# Reading an antibody paratope on a helix-turn-helix domain, mutation by mutation

The binder covers a compact patch of the target: an N-terminal stretch, the helix after it, and a second helix that presents aliphatic side chains. The target is the Helix-turn-helix type 11 domain-containing protein, and the binder is an antibody Fv. All structures here are models, and every effect on binding comes from a structure prediction model's scoring of the interface, not from an experiment.

Target sequence: MNIVDYIPVGYQNAVTRKQLCILTGLSDRKVRDLIADARRETPIINQQDSKGYYIPDTGSIIDMCALRRYVKQEEHRLKSIGWSLKAARRAAGDE

Starting Fv, VH then VL: VH: EVQLEESGPELVRPGTSVKISCKASGYTFTRYFMGWVKQRPGHGFEWIGDINIYRGKTTNNEKFRGKAILTADTSSSTAYMQLSSLTSEDSAVYFCARNGGGTPGYGYWGQGTSVTVSS VL: DIVLTQAAFSNPVTLGASASISCRSSKSLGGDDLSELFYWYLQKPGQSPQLLIYQASSRASGAPDRFSGSGSGTDFTLRISRVEAEDVGVYYCAQRLRVRLTFGGGTKLEIK

The predicted pose of the binder on its target:
Amino acid sequence: MNIVDYIPVGYQNAVTRKQLCILTGLSDRKVRDLIADARRETPIINQQDSKGYYIPDTGSIIDMCALRRYVKQEEHRLKSIGWSLKAARRAAGDE
Amino acid sequence: EVQLEESGPELVRPGTSVKISCKASGYTFTRYFMGWVKQRPGHGFEWIGDINIYRGKTTNNEKFRGKAILTADTSSSTAYMQLSSLTSEDSAVYFCARNGGGTPGYGYWGQGTSVTVSS
Amino acid sequence: DIVLTQAAFSNPVTLGASASISCRSSKSLGGDDLSELFYWYLQKPGQSPQLLIYQASSRASGAPDRFSGSGSGTDFTLRISRVEAEDVGVYYCAQRLRVRLTFGGGTKLEIK
């Protein structure tokens, strides 16, 4: 099953994880796993405002702002992981 | 204003095919799914399927596999349903309806297309 | 697959009175989870269906505020306060589950 086939384009049409579970008949864990996997190839945004998931519409200013915020958040997380990894690699002698 | 305009009534012979159109206006066609529903007197509503316009993927009621094929043309903002191998059981009114993919359900409906299969 | 059962006719009501229309599921739709994709539609004579209620209890845009939905488990109810002549038609419940959309058989509102 490709979960992206059930995720609409645009914030106005966002679907909650609860709705996706009912719609697909899959468990909450399975839906979360499928979304995480799909995010490797497709941007899927959740603004944490209880509206749920959507694919950003490139023609929408609101959606593009949300996408840019998501990118910044993921870049920060990647940088933070890099700092932790750097210290661990030094301790392991892999520098 | 959101509008769904279906093609006109069809009078067709058994064993043939018919293609019903549903032209959308007043919104961005690719942001929504399109559903199709059959209504016969005494049989209520039967869901035929939905098409994800953006991805071009369909989800069909198994009862209509091989009977109904859902397509869309984004350049004309038009969804289509082709019914094949027509029998008298296919005589009905067919509706297209805009599907937001979640919460609102079928918020906007076409006017319906009457298909009459006559011998 | 689920089956949604409705009586073919409502209990007759006078104009201005309240009416209730019931929908029973063959499977538990339980709590608010299954209610997320539960709907009520009205088809007035000679017209296309119109969405009245989504998420079991939320009024759709354009639906008069005299319409309200409730229910959980296997029993769902549409209530119409102050019934008007324009409310005549057939009311259908519907549920989306496992991709499929299922409709009830419809209840015709009867005014005495």

Numbering is sequential along each chain, not an antibody scheme. The two chains divide the surface. VH takes the N-terminal side, where R55 in CDR-H2 forms a salt bridge with target D5, N52 hydrogen-bonds to the backbone of D5, and F33 in CDR-H1 packs against target Y6 and P8. R31 and Y32 sit near target N13. VL takes the second helix: L34, E36 and L37 in CDR-L1 and L97 in CDR-L3 all contact target I22, a greasy spot beside the polar K18 and Q19. The backbone of VL R98 and V99 pairs with the target backbone at I22 and L23.

## VH P104Y / VL L97Y

This candidate carries two mutations, one in CDR-H3 and one in CDR-L3, and together they are predicted to be beneficial. P104 has no lasting contact with the target. Y104 hydrogen-bonds to the backbone of target Y6 and packs against V15 and L23. At VL 97, tyrosine keeps leucine's contact with I22. The new contacts at VH 104 may explain the gain, but the pair was not separated. Both mutations enter the parent sequence.

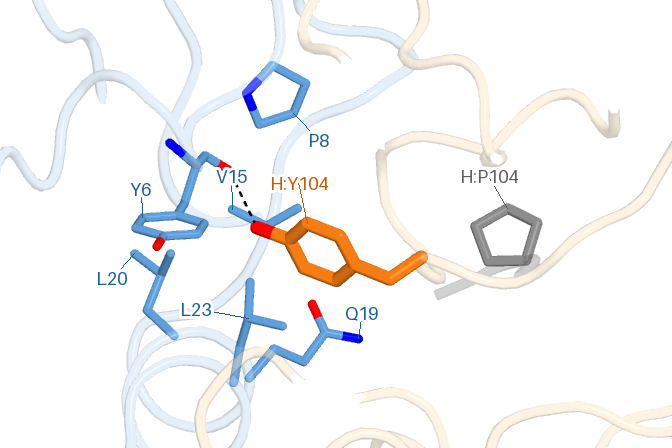
VH P104Y near target Y6, P8, V15, Q19, L20 and L23, with the old binder laid onto the new pose; the old side chain is gray, the new one orange and the target's residues blue. The close-ups each come from a single predicted structure, whose polar contacts are dashed; some don't hold up in repeat predictions, and the text doesn't count them.

## VL Y97N

Replacing the new CDR-L3 tyrosine with asparagine is predicted to be strongly deleterious. Y97 packs on target I22, whereas N97 only grazes it. A likely reason is that a small, polar side chain offers little to an aliphatic isoleucine. VH F33 also loses its contact with target Y6. The parent sequence is unchanged.

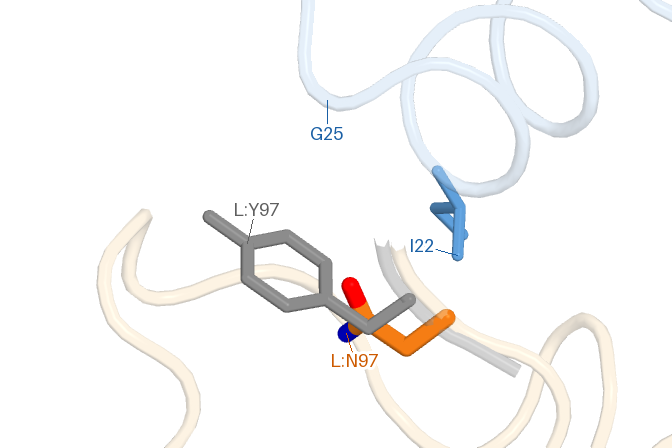
VL Y97N beside target I22 and G25.

## VH N52V

In CDR-H2, N52V is modelled as strongly deleterious. The asparagine side chain hydrogen-bonds to the backbone of target D5, and V52 makes no lasting contact. Valine's side chain cannot hydrogen-bond, which probably accounts for much of the loss. The parent sequence keeps N52.

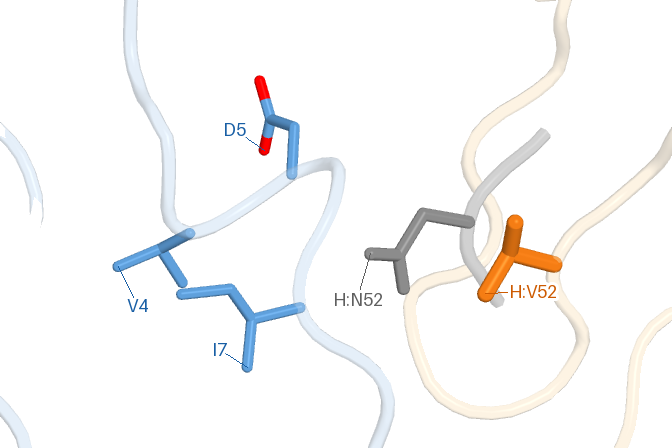
VH N52V beside target V4, D5 and I7.

## VH Y104F

This mutation removes a single hydroxyl from the CDR-H3 tyrosine, and the prediction is plainly deleterious. F104 still packs on target V15 and L23, but the hydrogen bond to the backbone of Y6 is gone. Since the ring contacts survive, the hydroxyl appears to matter in its own right. Smaller contacts also shift, with VH F33 leaving P8 and VL R96 leaving L23. Y104 stays in the parent sequence.

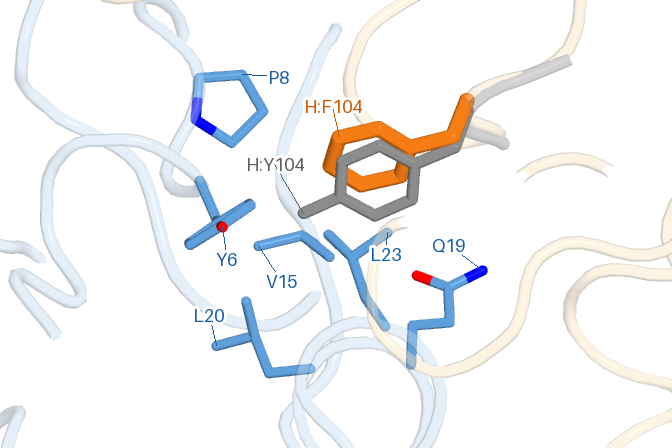
VH Y104F among target Y6, P8, V15, Q19, L20 and L23.

## VL L37V

Shortening this CDR-L1 leucine to valine is predicted to be deleterious. L37 spans target Q19, I22 and L23, while V37 reaches only I22. The smaller side chain probably covers less of the helix. VH R31 picks up contacts with V9 and Q12, but CDR-H3 loses hydrogen bonds to Y6, N13 and Q19. The parent sequence retains L37.

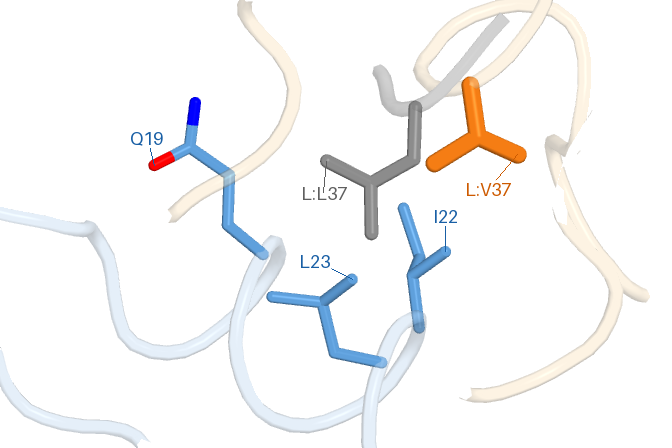
VL L37V beside target Q19, I22 and L23.

## VH R55Q / VL L37I

One mutation falls in CDR-H2 and the other in CDR-L1, at opposite ends of the interface, and the combination is expected to be strongly deleterious. In the parent sequence, R55 forms a salt bridge with target D5 and packs on V4, while L37 covers Q19, I22 and L23. The model does not place either replacement with confidence, so their contacts cannot be read. Glutamine is uncharged and cannot keep the salt bridge, but how the loss divides between the two mutations is unknown. Neither is carried forward.

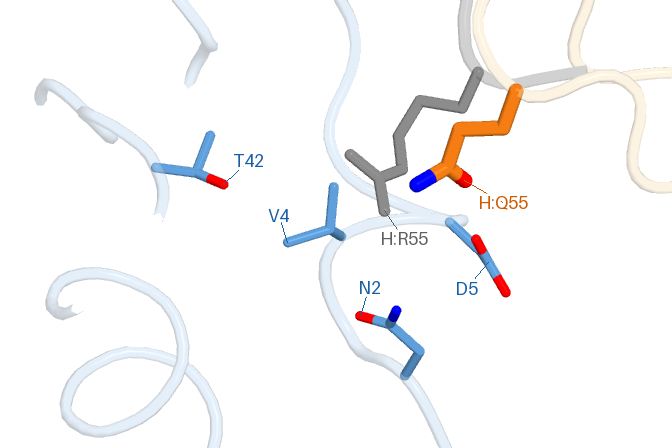
VH R55Q beside target N2, V4, D5 and T42.

## VH F33S

Serine in place of this CDR-H1 phenylalanine is predicted to be strongly deleterious. F33 packs on target Y6 and P8, and S33 has no lasting contact with either. A small polar group is a poor substitute for an aromatic ring here. VH Y104 also loses its hydrogen bond to the Y6 backbone and its contact with V15, and a new salt bridge between VL E36 and target K18 does not compensate. F33 remains in the parent sequence.

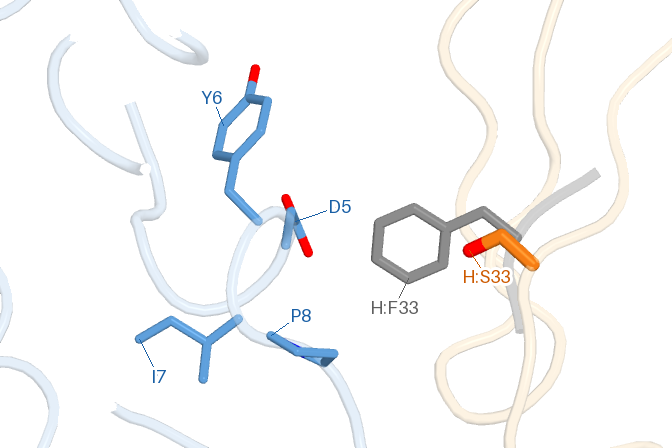
VH F33S beside target D5, Y6, I7 and P8.

## VH R55N

With asparagine alone at position 55, the candidate is predicted to be deleterious. The salt bridge to target D5 disappears, leaving a marginal touch on that residue, and the contact with V4 is lost. Asparagine is both shorter than arginine and uncharged, so it can neither reach as far nor pair with the aspartate's charge. The parent sequence keeps R55.

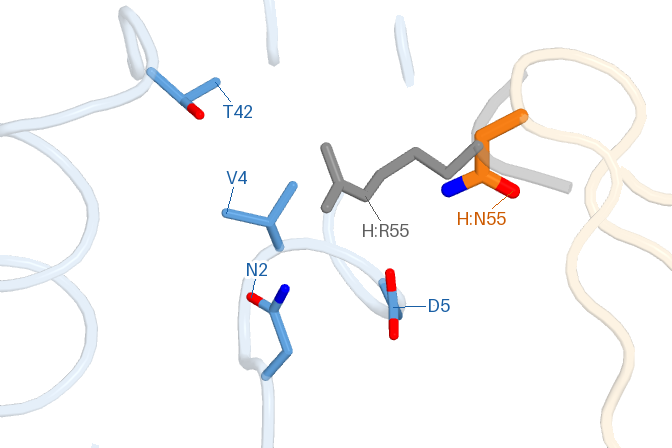
VH R55N beside target N2, V4, D5 and T42.

## VL L37T / VL Y97N

Both mutations lie on the VL face that meets the second helix, and together they are modelled as strongly deleterious. T37 keeps I22 but gives up Q19 and L23, and N97 has no steady partner. One backbone hydrogen bond between VL R98 and target L23 is also lost. Y97N is already predicted to be strongly deleterious by itself, so the added cost of L37T cannot be judged. The parent sequence is unchanged.

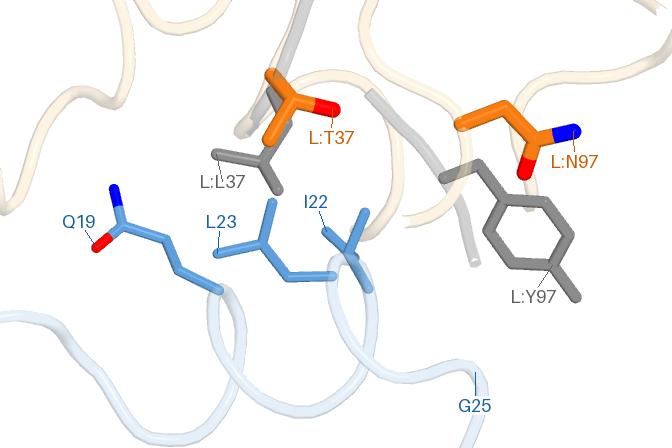
VL L37T and Y97N beside target Q19, I22, L23 and G25.

## VH R55Y

Tyrosine at position 55 is predicted to be strongly deleterious. It is a large side chain and does find neighbors, packing on target V4 and I55, but the salt bridge with D5 is gone. Bulk and contact therefore do not seem to replace the positive charge opposite D5. R55 stays.

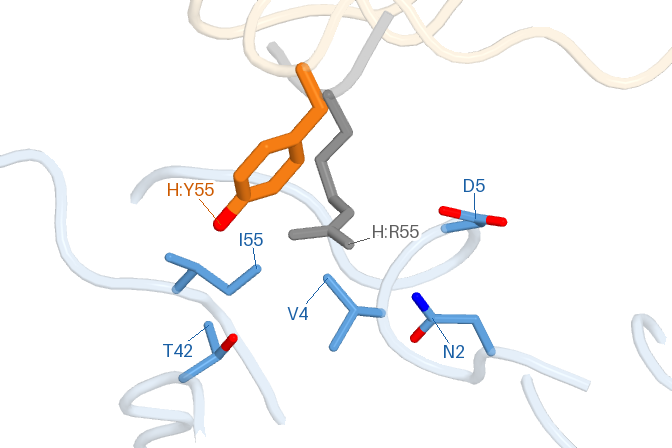
VH R55Y beside target N2, V4, D5, T42 and I55.

## VL E36V / VL Y97V

This candidate places valine at two VL positions, and the prediction is deleterious. E36 packs on target K18 and I22, and Y97 packs on I22; both valines barely reach I22. VL L34 loses its contact with I22 as well. Valine is hydrophobic, so the likelier problem is its small size, though the pair does not show which position matters more. The parent sequence is retained.

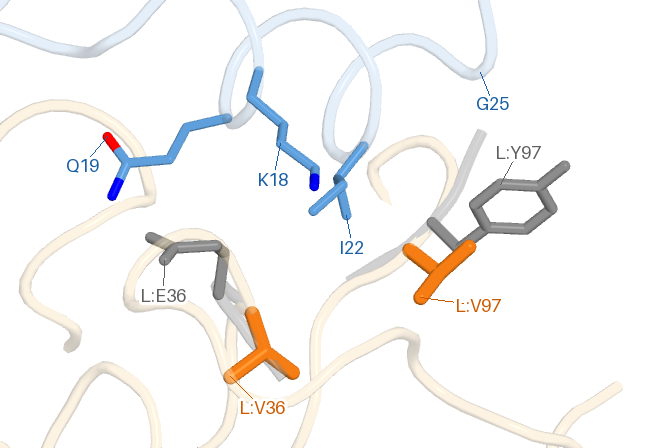
VL E36V and Y97V beside target K18, Q19, I22 and G25.

## VH G100H / VH Y104R

Two CDR-H3 mutations are combined here, and the candidate is predicted to be deleterious. H100 touches target N13 as lightly as G100 does. R104 loses the hydrogen bond to the Y6 backbone and the packing on V15 and L23, keeping only a slight contact with Q12. The backbone hydrogen bonds of G102 to N13 and Q19 vanish too. Swapping an aromatic ring for a charged chain beside V15 and L23 is a plausible cause, but G100H was not tested separately. Neither mutation is kept.

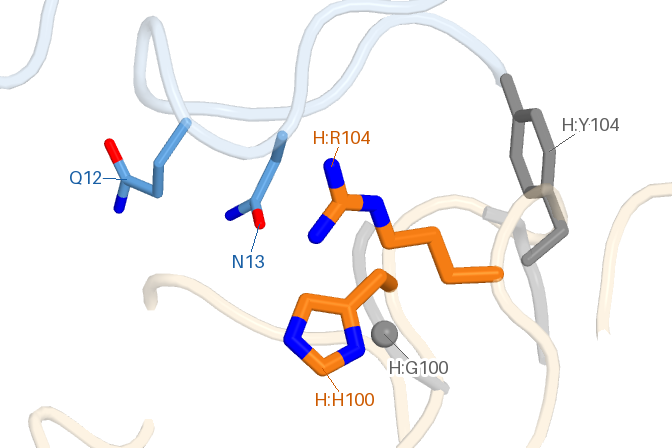
VH G100H and Y104R beside target Q12 and N13, with the old binder laid onto the new pose.

## VH G101S

Adding a serine side chain in CDR-H3 is predicted to be beneficial. G101 only brushes target P8, N13 and V15, while S101 hydrogen-bonds to N13. VH Y32 gains a hydrogen bond to N13 as well, and R31 packs on V9 and D57. There are losses, including a G102 backbone hydrogen bond to N13 and the contact between F33 and P8. The small polar hydroxyl suits the polar asparagine, which may explain the net gain. S101 joins Y104 and VL Y97 in the parent sequence.

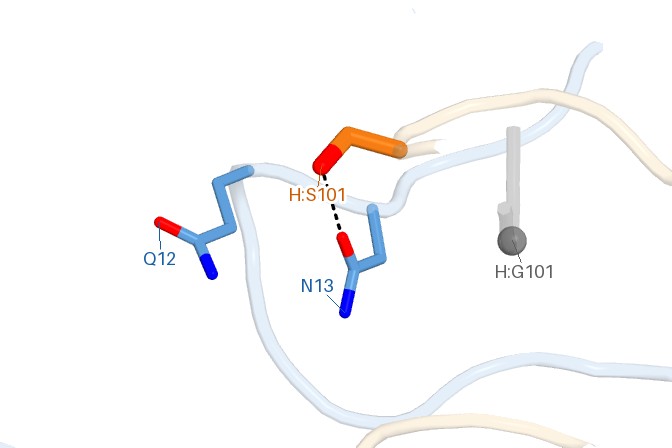
VH G101S beside target Q12 and N13, with the old binder laid onto the new pose.

## VH Y54F / VH Y104H

This candidate changes one tyrosine in CDR-H2 and one in CDR-H3, and the result is predicted to be strongly deleterious. F54 keeps the parent's packing on target V9. H104 keeps L23 but loses V15 and the hydrogen bond to the Y6 backbone, and S101 loses its hydrogen bond to N13. The contacts point toward position 104, yet the pair does not prove it. The parent sequence stands.

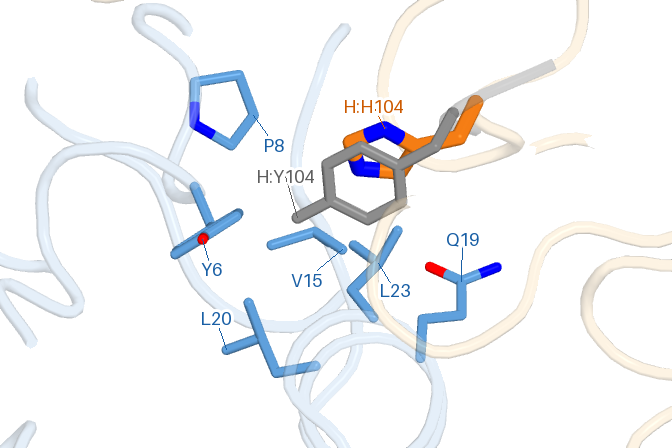
VH Y104H among target Y6, P8, V15, Q19, L20 and L23.

## VH Y104I / VL E36Q

Joining a CDR-H3 mutation to one in CDR-L1 is modelled as strongly deleterious. I104 gives up Y6, V15 and L23 for faint contacts with Q12 and N13. Q36 still packs on K18 and I22 and adds Q19, despite losing the glutamate's negative charge. The larger visible loss is at Y104, where isoleucine has neither ring nor hydroxyl, but the two effects remain unseparated. Both mutations are dropped.

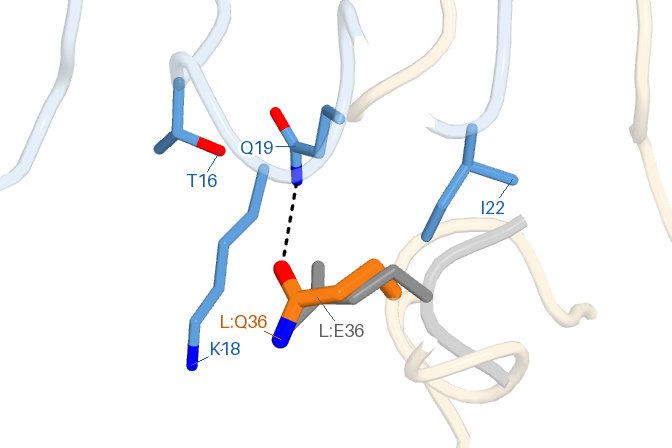
VL E36Q beside target T16, K18, Q19 and I22.

## VL L37I

Tested alone, isoleucine at VL 37 is predicted to be deleterious. I37 holds I22 but loses Q19 and L23, although it has the same number of atoms as leucine. The shape of the side chain, not just its greasiness, therefore seems to count. VL L34 and Y97 also leave I22, and a new salt bridge between VL D33 and target K18 does not offset this. L37 remains.

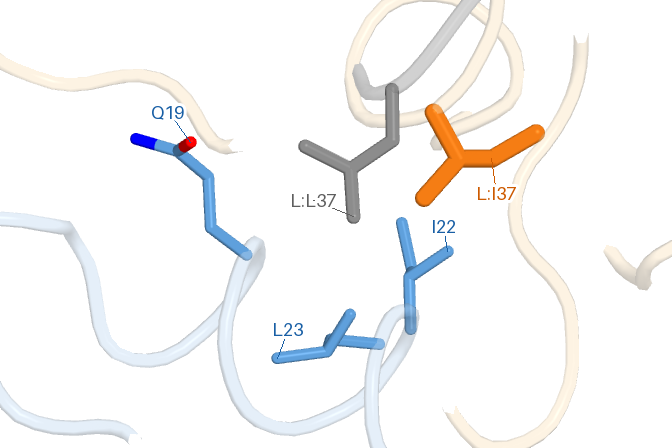
VL L37I beside target Q19, I22 and L23.

## VH Y32S

Serine at this CDR-H1 position is predicted to be deleterious. Y32 packs on target N13 and hydrogen-bonds to it; S32 makes no steady contact. Serine has a hydroxyl too, so its much smaller size is the likelier problem. VL D33 gains a salt bridge with K18, without rescuing the candidate. The parent sequence keeps Y32.

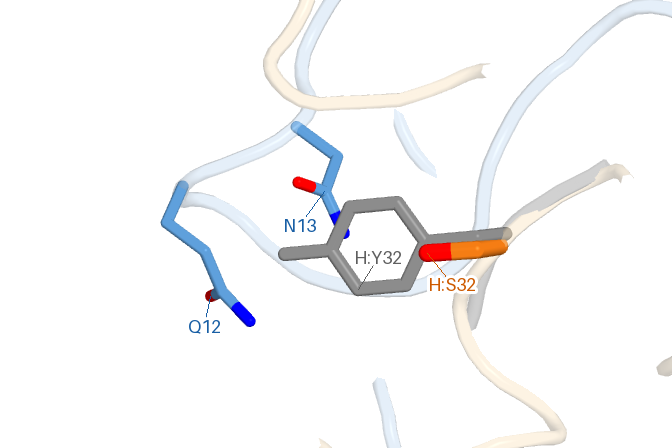
VH Y32S beside target Q12 and N13.

## The final sequence

The overall best candidate is the parent sequence carrying VH G101S, VH P104Y and VL L97Y. Together these are predicted to be strongly beneficial relative to the starting Fv, and the modelled interface is confident. Whether it binds in reality is unknown.

Final Fv, VH then VL: VH: EVQLEESGPELVRPGTSVKISCKASGYTFTRYFMGWVKQRPGHGFEWIGDINIYRGKTTNNEKFRGKAILTADTSSSTAYMQLSSLTSEDSAVYFCARNGSGTYGYGYWGQGTSVTVSS VL: DIVLTQAAFSNPVTLGASASISCRSSKSLGGDDLSELFYWYLQKPGQSPQLLIYQASSRASGAPDRFSGSGSGTDFTLRISRVEAEDVGVYYCAQRYRVRLTFGGGTKLEIK

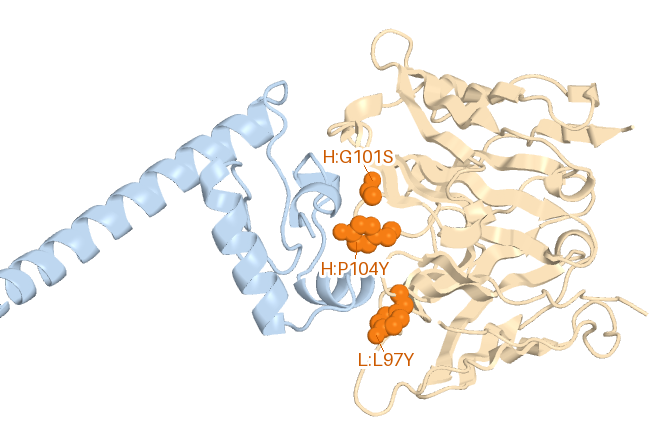
The whole final complex, with the target pale blue, the binder pale orange, and the side chains that differ from the start as orange spheres.

## What this target wants from a binder

Opposite target D5, the predictions favor a positive charge and a hydrogen-bonding side chain. VH R55 supplies the first, and asparagine or tyrosine in its place is unfavorable; glutamine was seen only alongside another mutation. VH N52 supplies the second, and valine does not replace it.

Around target Y6, V15 and L23, they favor a tyrosine at VH 104, combining a ring with a hydroxyl. Phenylalanine alone is predicted to be worse, and histidine, arginine and isoleucine all appear in deleterious pairs. VH F33 is best left aromatic, since serine loses Y6 and P8.

Target N13 favors polar partners of suitable size: tyrosine at VH 32, and serine at VH 101, where glycine has no side chain to offer.

The second helix favors hydrophobic cover. Leucine at VL 37 reaches Q19, I22 and L23 together, and valine or isoleucine does not. At VL 97, tyrosine is favored over asparagine, while its advantage over leucine rests on a paired mutation. VL E36, VH G100 and VH Y54 were changed only in pairs, so their own preferences stay open.

The changes to avoid are those that strip the charge facing D5, put small polar side chains where I22 or Y6 needs cover, or trade away a side chain that both packs and hydrogen-bonds for one that does only half the job.